# Designing an antibody Fv against an HNH domain-containing protein

The target is an HNH domain-containing protein from Aerococcaceae.

Target sequence: MKYSNPYYRKIKNTYPLLVSCQHCKQAIALYQKGGRGNLIKLQVPRIIEAEFDLTNLANALLCPNCQQQLGSLADYRGNPTYFLLRGMTHSKRIR

Starting Fv, numbered sequentially along each chain: VH: EVQLVESGGGLVQPDGSLRLSCAVSGYSILDKDPWNWIRQTPGKGLEWVASVSPKGKTRYNPSVKGRITISRDGSKNTFYLQMNSLRAEDTAVYYCAKDEILSGGATFGVWGQGTLVTVSS VL: DIQLTQSPSSLSASVGDRVTITCRASKSIYFLYINRLNWYQQKPGRAPKLLIYAASNLLSGVPSRFSGSGSGTDFTLTISSLQPEDFATYYCQQRVGLPVTFGQGTKVEIK

Predicted structure:
Amino acid sequence: MKYSNPYYRKIKNTYPLLVSCQHCKQAIALYQKGGRGNLIKLQVPRIIEAEFDLTNLANALLCPNCQQQLGSLADYRGNPTYFLLRGMTHSKRIR
Amino acid sequence: EVQLVESGGGLVQPDGSLRLSCAVSGYSILDKDPWNWIRQTPGKGLEWVASVSPKGKTRYNPSVKGRITISRDGSKNTFYLQMNSLRAEDTAVYYCAKDEILSGGATFGVWGQGTLVTVSS
Amino acid sequence: DIQLTQSPSSLSASVGDRVTITCRASKSIYFLYINRLNWYQQKPGRAPKLLIYAASNLLSGVPSRFSGSGSGTDFTLTISSLQPEDFATYYCQQRVGLPVTFGQGTKVEIK
Repeated sequence: MKYSNPYYRKIKNTYPLLVSCQHCKQAIALYQKGGRGNLIKLQVPRIIEAEFDLTNLANALLCPNCQQQLGSLADYRGNPTYFLLRGMTHSKRIR
Repeated sequence: EVQLVESGGGLVQPDGSLRLSCAVSGYSILDKDPWNWIRQTPGKGLEWVASVSPKGKTRYNPSVKGRITISRDGSKNTFYLQMNSLRAEDTAVYYCAKDEILSGGATFGVWGQGTLVTVSS
Repeated sequence: DIQLTQSPSSLSASVGDRVTITCRASKSIYFLYINRLNWYQQKPGRAPKLLIYAASNLLSGVPSRFSGSGSGTDFTLTISSLQPEDFATYYCQQRVGLPVTFGQGTKVEIK
């Protein structure tokens, strides 16, 4: 299910990263990643497209397919951000 | 190795009720993938009816919402379709199917053989 | 709802012919870098069987004469050299929107 992102902001010097559920392999979001480190903070304004509701941010990020919890909502530098649980997601750079 | 077997079809009167069962072997219905009912008629072809996730989240086609309930029993590795207030247009072969995630997207990867529901006129 | 329209509704062809079936979606079904279109084969008295996922990926065990192509709203299933066992009805199916929807089907018959 495609959801619009009211928080969306185009961020310079980023690359598209496809984020998927590690448990069931469902594609979750397309994300503007900056830097070379592992994705830990899924900042909502950086999400390009998502398979979960971005208009009403739930406190728990659940995989829309298997319902495993992937992260928790918190503030990060003034932005709504899903802090990802260790080992619950997989990321792949997209061209 | 994953097998799905539907049962509970048959002849039912209009405005009647019927419960279909899908017995699953070779995979736990509580594991990672949703379970579905899909029906088929000559007039409407294939129509997705309902799904239930391993954690119990249900989804319905709007065409059947309010009359049809999907449920599951993990101890029997079986999920169900309860159909109420049946109408002639509910006459169909009912399949159960397992979701399979391939290339990050969902498919109906494994199907049962189908069970016929006939709503008499 | 996302409607899928297949063309043709039926066709007759000879063994060895190239067969092309189209599926048109009422809205784009490209999402998260995936064309969310699947193709199924159904023989009489049997359940549908998945052939192609994500528009163009052939399921393991499906003969290589089957192929899928297309993007966005327009998709094609091709059988490069029709075999006797390919007589069936073929369905496209989208998995972007709810409800999940199927095309009306294309029946392939031998002349």

All structures here are computed models, and the binding outcomes are predicted from them rather than measured.

## 1. VH S53A + VL L32R + VL L98M

What do VH S53A + VL L32R + VL L98M do to the starting Fv, our reference? The design is expected to be a far weaker binder, so the reference stays.

VL L32 in CDR-L1 lies against target strand residues A27, I28, A29, L30 and E49, and its backbone hydrogen-bonds to E49. VH S53 only grazes the target, while VL L98 rests on target M1. A charged arginine plausibly suits that largely nonpolar strand patch poorly, but no reliable complex emerges to confirm this.

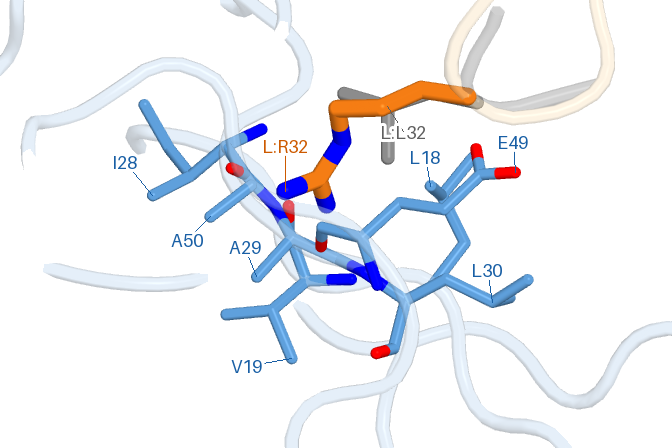
VL L32R overlaid on the reference pose, with the old side chain gray, the new one orange, and target residues including I28, L30 and E49 blue. The close-ups each come from a single predicted structure, whose polar contacts are dashed; the text counts only contacts that most of the models share.

## 2. VH D99K + VL F31I + VL Y33D

How does VH D99K + VL F31I + VL Y33D fare? It is far inferior by the score and is dropped.

In the reference, VL F31 covers target M1, K2 and E49 to E51, and VL Y33 meets target L30 and I94. Removing both rings may cost packing, while VH D99K reverses a charge near target N65. The new binding mode is uncertain, so these remain guesses.

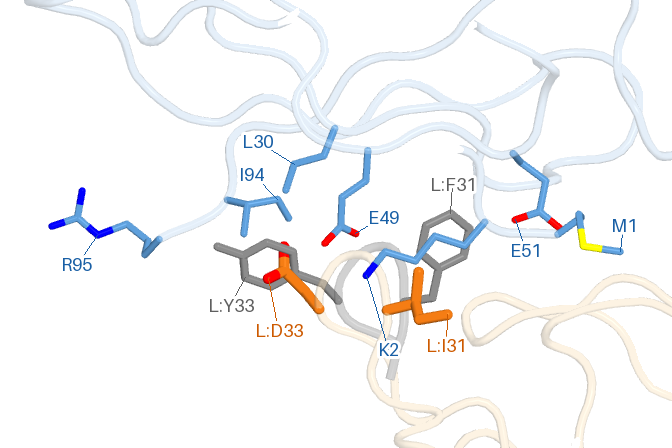
VL F31I + VL Y33D overlaid on the reference pose, near target K2, L30, E51 and I94.

## 3. VH R59Y + VL L32Y + VL G97I

What follows from VH R59Y + VL L32Y + VL G97I? A much weaker binder is expected, and the reference holds.

VH R59 and VL G97 only skim target P64 and M1, respectively, making the well-packed VL L32 the natural suspect. Tyrosine may be too bulky there, although the model cannot place this design with confidence.

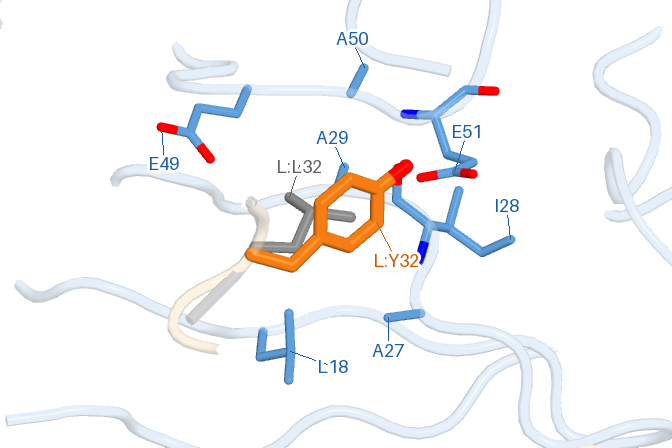
VL L32Y superimposed on the reference pose, beside target A27, I28, A29 and E49.

## 4. VH D33N + VL Y33R + VL R36K

Does VH D33N + VL Y33R + VL R36K help or hurt? The design is superior by the score and becomes the reference.

VH N33 hydrogen-bonds to target N65, which aspartate hardly reached. VL R33 keeps the packing on target L30 and I94, adds P16, and hydrogen-bonds to the R95 backbone. Arginine seems suited here because its long stem packs while its tip donates hydrogen bonds. VL K36 preserves the salt bridge to target E51. Together, the gains apparently outweigh lost contacts from VH K32 to target C24 and VL F31 to target M1.

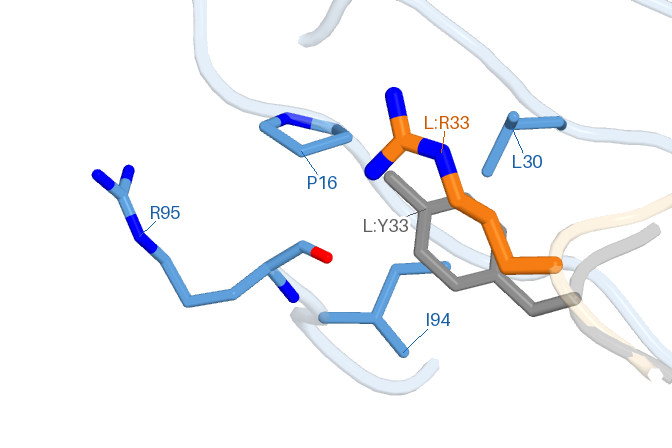
VL Y33R with target P16, L30, I94 and R95.

## 5. VH K55S

What about VH K55S alone, in CDR-H2? This design is expected to be a weaker binder, so lysine stays.

Both side chains touch target Q67, though serine offers less surface. Elsewhere, VL L32 loses target I28. The local contacts do not clearly explain the decline.

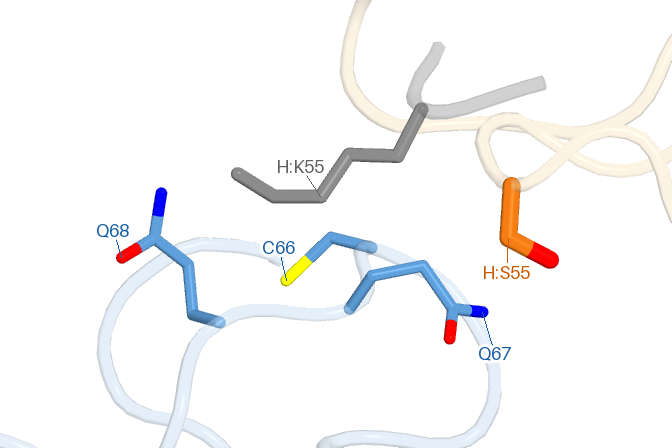
VH K55S beside target C66, Q67 and Q68.

## 6. VH D31L + VH N33R + VL V96I

Where does VH D31L + VH N33R + VL V96I land? Far inferior by the score, it is set aside.

VH L31 finds no lasting contact, and VH R33 gives up the hydrogen bond to target N65. The Fv shifts, pulling VH K32, P34 and K55 off target H23, N65 and Q67, respectively. New backbone hydrogen bonds from VL I96 to target K2 and VH S103 to target N65 apparently cannot compensate.

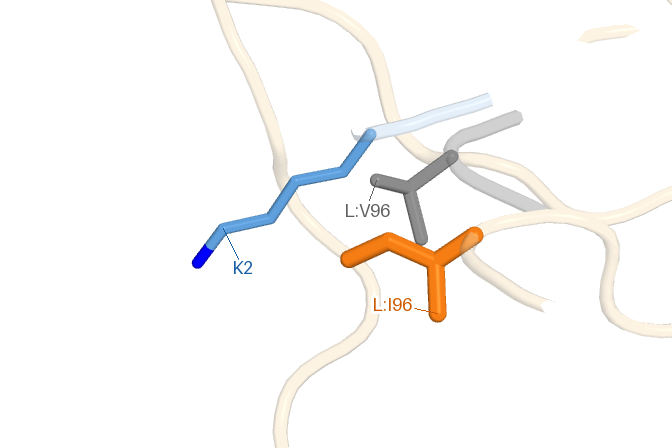
VL V96I next to target K2.

## 7. VH P34S + VL L32V + VL K36N

What should we predict for VH P34S + VL L32V + VL K36N? It is expected to bind far more weakly, leaving the reference in place.

No trustworthy pose results, but each substitution alters a working contact. VH P34 sits against target N65, valine shortens the reach of VL L32, and neutral asparagine cannot reproduce the salt bridge from VL K36 to target E51. Any of these could matter.

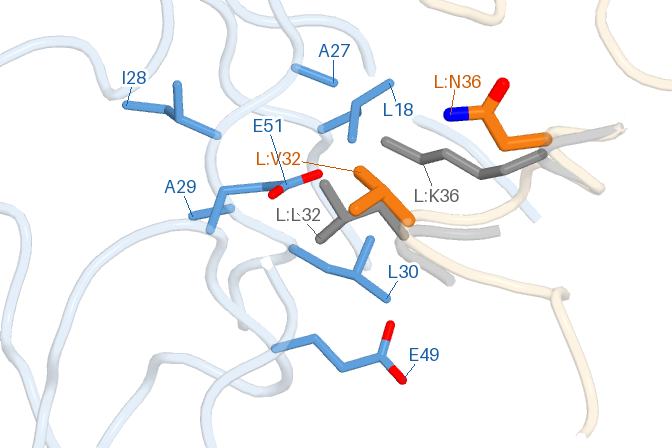
VL L32V + VL K36N laid onto the reference pose, near target A27 to L30, E49 and E51.

## 8. VH A106H + VL R33W

How does the Fv respond to VH A106H + VL R33W? By the score it is far inferior, and neither substitution is kept.

Tryptophan may be too wide and rigid to mimic VL R33 in reaching the target R95 backbone. Histidine could also crowd target Q26, which VH A106 just brushes. Without a dependable model of the complex, the cause stays open.

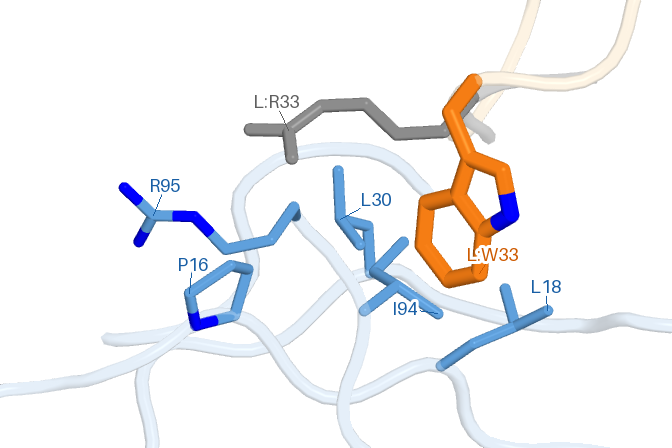
VL R33W overlaid on the reference pose, among target P16, L30, I94 and R95.

## 9. VH I101V + VH G104Y + VL F31S

What comes of VH I101V + VH G104Y + VL F31S? A stronger binder is expected, and this design is the new reference.

In CDR-H3, VH Y104 retains the backbone pairing with target A27 and lays a ring against L18, S20 and A27, which glycine cannot do. VH V101 keeps target K25 and trades N65 for Q26. VL S31 exchanges aromatic packing for a hydrogen bond to target E51. The tyrosine's added surface is an attractive explanation, but its contribution is not isolated.

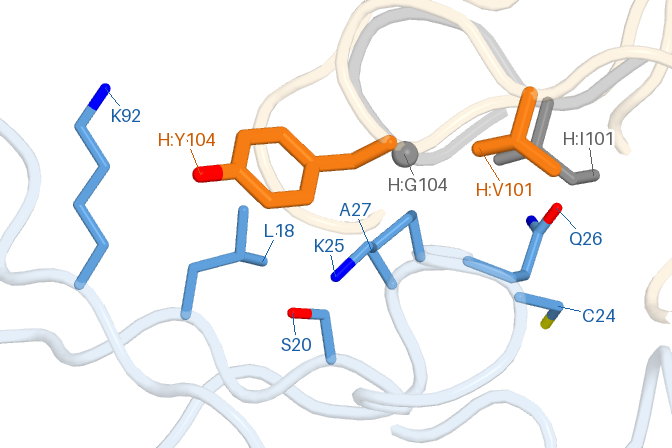
VH G104Y + VH I101V with target L18, S20, K25, Q26 and A27.

## 10. VL V96Y

Which way does VL V96Y in CDR-L3 move the prediction? The design is superior by the score and takes over as the reference.

The backbone hydrogen bond to target M1 survives, and the larger side chain now leans on target K2. That extra packing probably accounts for the gain.

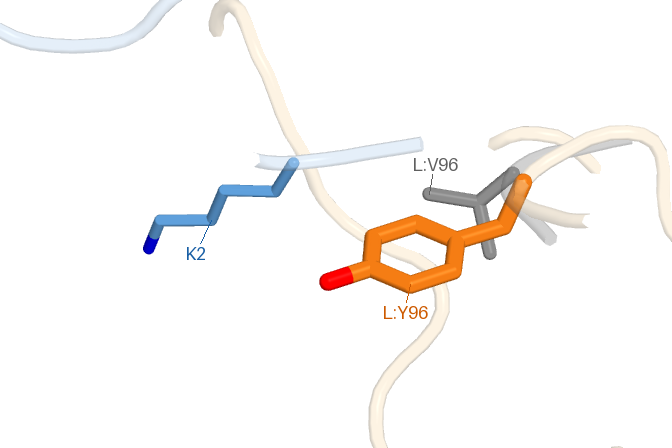
VL V96Y beside target K2.

## 11. VL L32N

And VL L32N on its own? It is expected to be a far weaker binder, so leucine remains.

Asparagine is close to leucine in size but polar, and this change alone leaves no convincing pose. Together with the designs carrying arginine, tyrosine and valine here, it suggests that target A27 to L30 favors both leucine's nonpolar character and its shape.

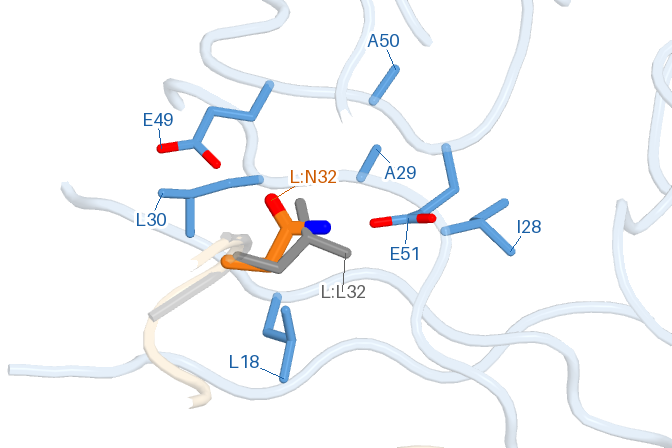
VL L32N superimposed on the reference pose, near target I28, A29, L30 and E49.

## 12. VH R59K + VH G105P

What is the effect of VH R59K + VH G105P? The pair is far inferior by the score and is discarded.

In this reference, VH R59 hydrogen-bonds to the target P64 backbone, which lysine scarcely reaches. VH P105 makes no stable contact, and neighboring VH Y104 leaves target L18 and S20 for Q26 and E51. Proline's rigid backbone may reshape CDR-H3, though either substitution could be responsible.

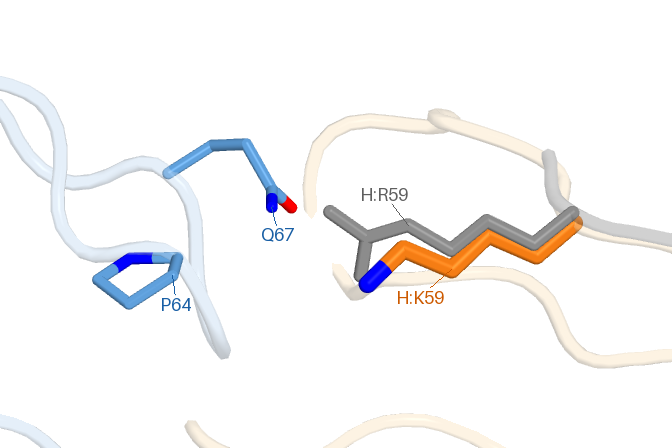
VH R59K with target P64 and Q67.

## 13. VH G105T + VL Y96L

How does VH G105T + VL Y96L compare? It is expected to be a stronger binder and replaces the reference.

VL L96 keeps the backbone bond to target M1 and packs against both M1 and K2, perhaps fitting more snugly than tyrosine. VH T105 has no persistent target contact, so any benefit from it is presumably indirect. Elsewhere, VH V101 gains target C24 and the VL Y30 backbone bonds to target K2, while VH Y104 loses a backbone bond to target Q26.

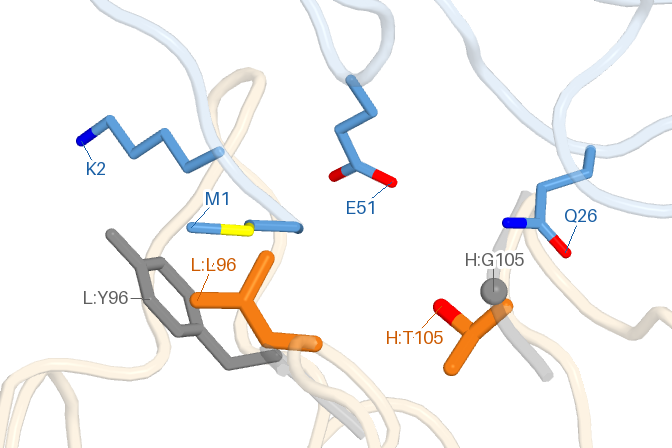
VL Y96L + VH G105T with target M1, K2, Q26 and E51.

## 14. VH D99E + VL R33T + VL I34L

What happens with VH D99E + VL R33T + VL I34L? The design is inferior by the score, and the reference stands.

VH E99 gains a hydrogen bond to target N65, and VL position 34 remains peripheral. The short VL T33, however, holds only target L30, surrendering P16, I94 and R95. That loss likely outweighs the new bond.

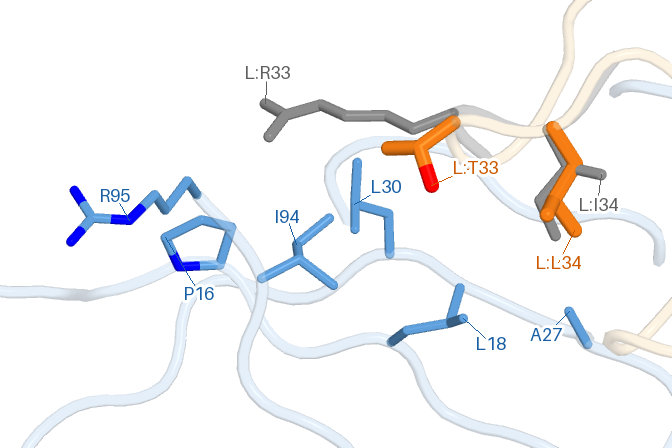
VL R33T + VL I34L near target P16, A27, L30, I94 and R95.

## 15. VL S31K

What does VL S31K bring? A weaker binder is expected, so serine is retained.

Lysine forms a salt bridge with target E51, touches E49 and hydrogen-bonds to the A50 backbone, while VH Y104 regains its bond to target Q26. Yet serine's contact with target K2 disappears, VL Y30 loses its bond to that residue, VL L32 loses target I28, and VH P54 loses target C66. An appealing charge pair seems to come at the expense of the surrounding fit.

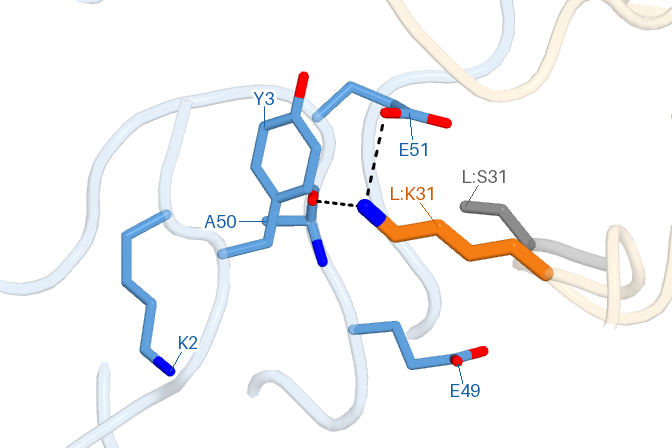
VL S31K with target K2, E49, A50 and E51.

## What does this target want from a binder?

Design 13 is the best overall. Its interface is confidently modeled, and it is expected to be a far stronger binder than the starting Fv.

Its sequence: VH: EVQLVESGGGLVQPDGSLRLSCAVSGYSILDKNPWNWIRQTPGKGLEWVASVSPKGKTRYNPSVKGRITISRDGSKNTFYLQMNSLRAEDTAVYYCAKDEVLSYTATFGVWGQGTLVTVSS VL: DIQLTQSPSSLSASVGDRVTITCRASKSIYSLRINKLNWYQQKPGRAPKLLIYAASNLLSGVPSRFSGSGSGTDFTLTISSLQPEDFATYYCQQRLGLPVTFGQGTKVEIK

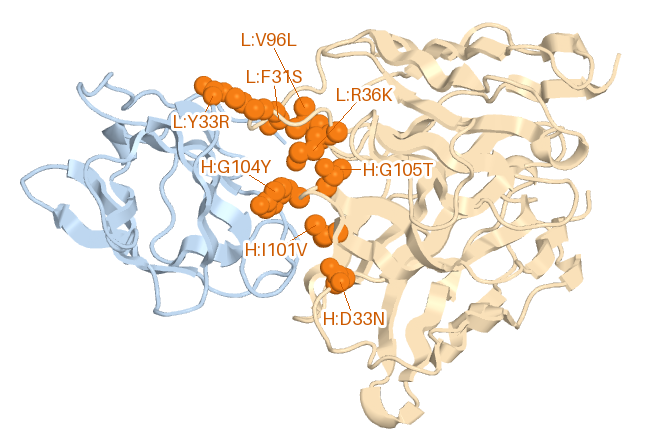
The whole final complex, with the target pale blue, the binder pale orange and side chains that differ from the start as orange spheres.

In VL, the predictions favor leucine at 32 against target A27 to L30, and arginine at 33 to span target P16, L30, I94 and R95. Target E51 is served by a small polar serine at VL 31 and a positive charge at VL 36. Leucine at VL 96 covers target M1 and K2.

In VH, they favor V101 on target C24 to Q26 and aromatic Y104 on target L18, S20 and A27. VH N33, P34, K55 and R59 line the target loop from P64 to Q67. Many of these preferences are inferred from substitutions made together.

The predictions argue against replacing VL L32, shortening VH K55 or putting lysine at VL 31. More tentatively, they disfavor aspartate, threonine or tryptophan at VL 33, a neutral VL 36, arginine at VH 33 and proline at VH 105.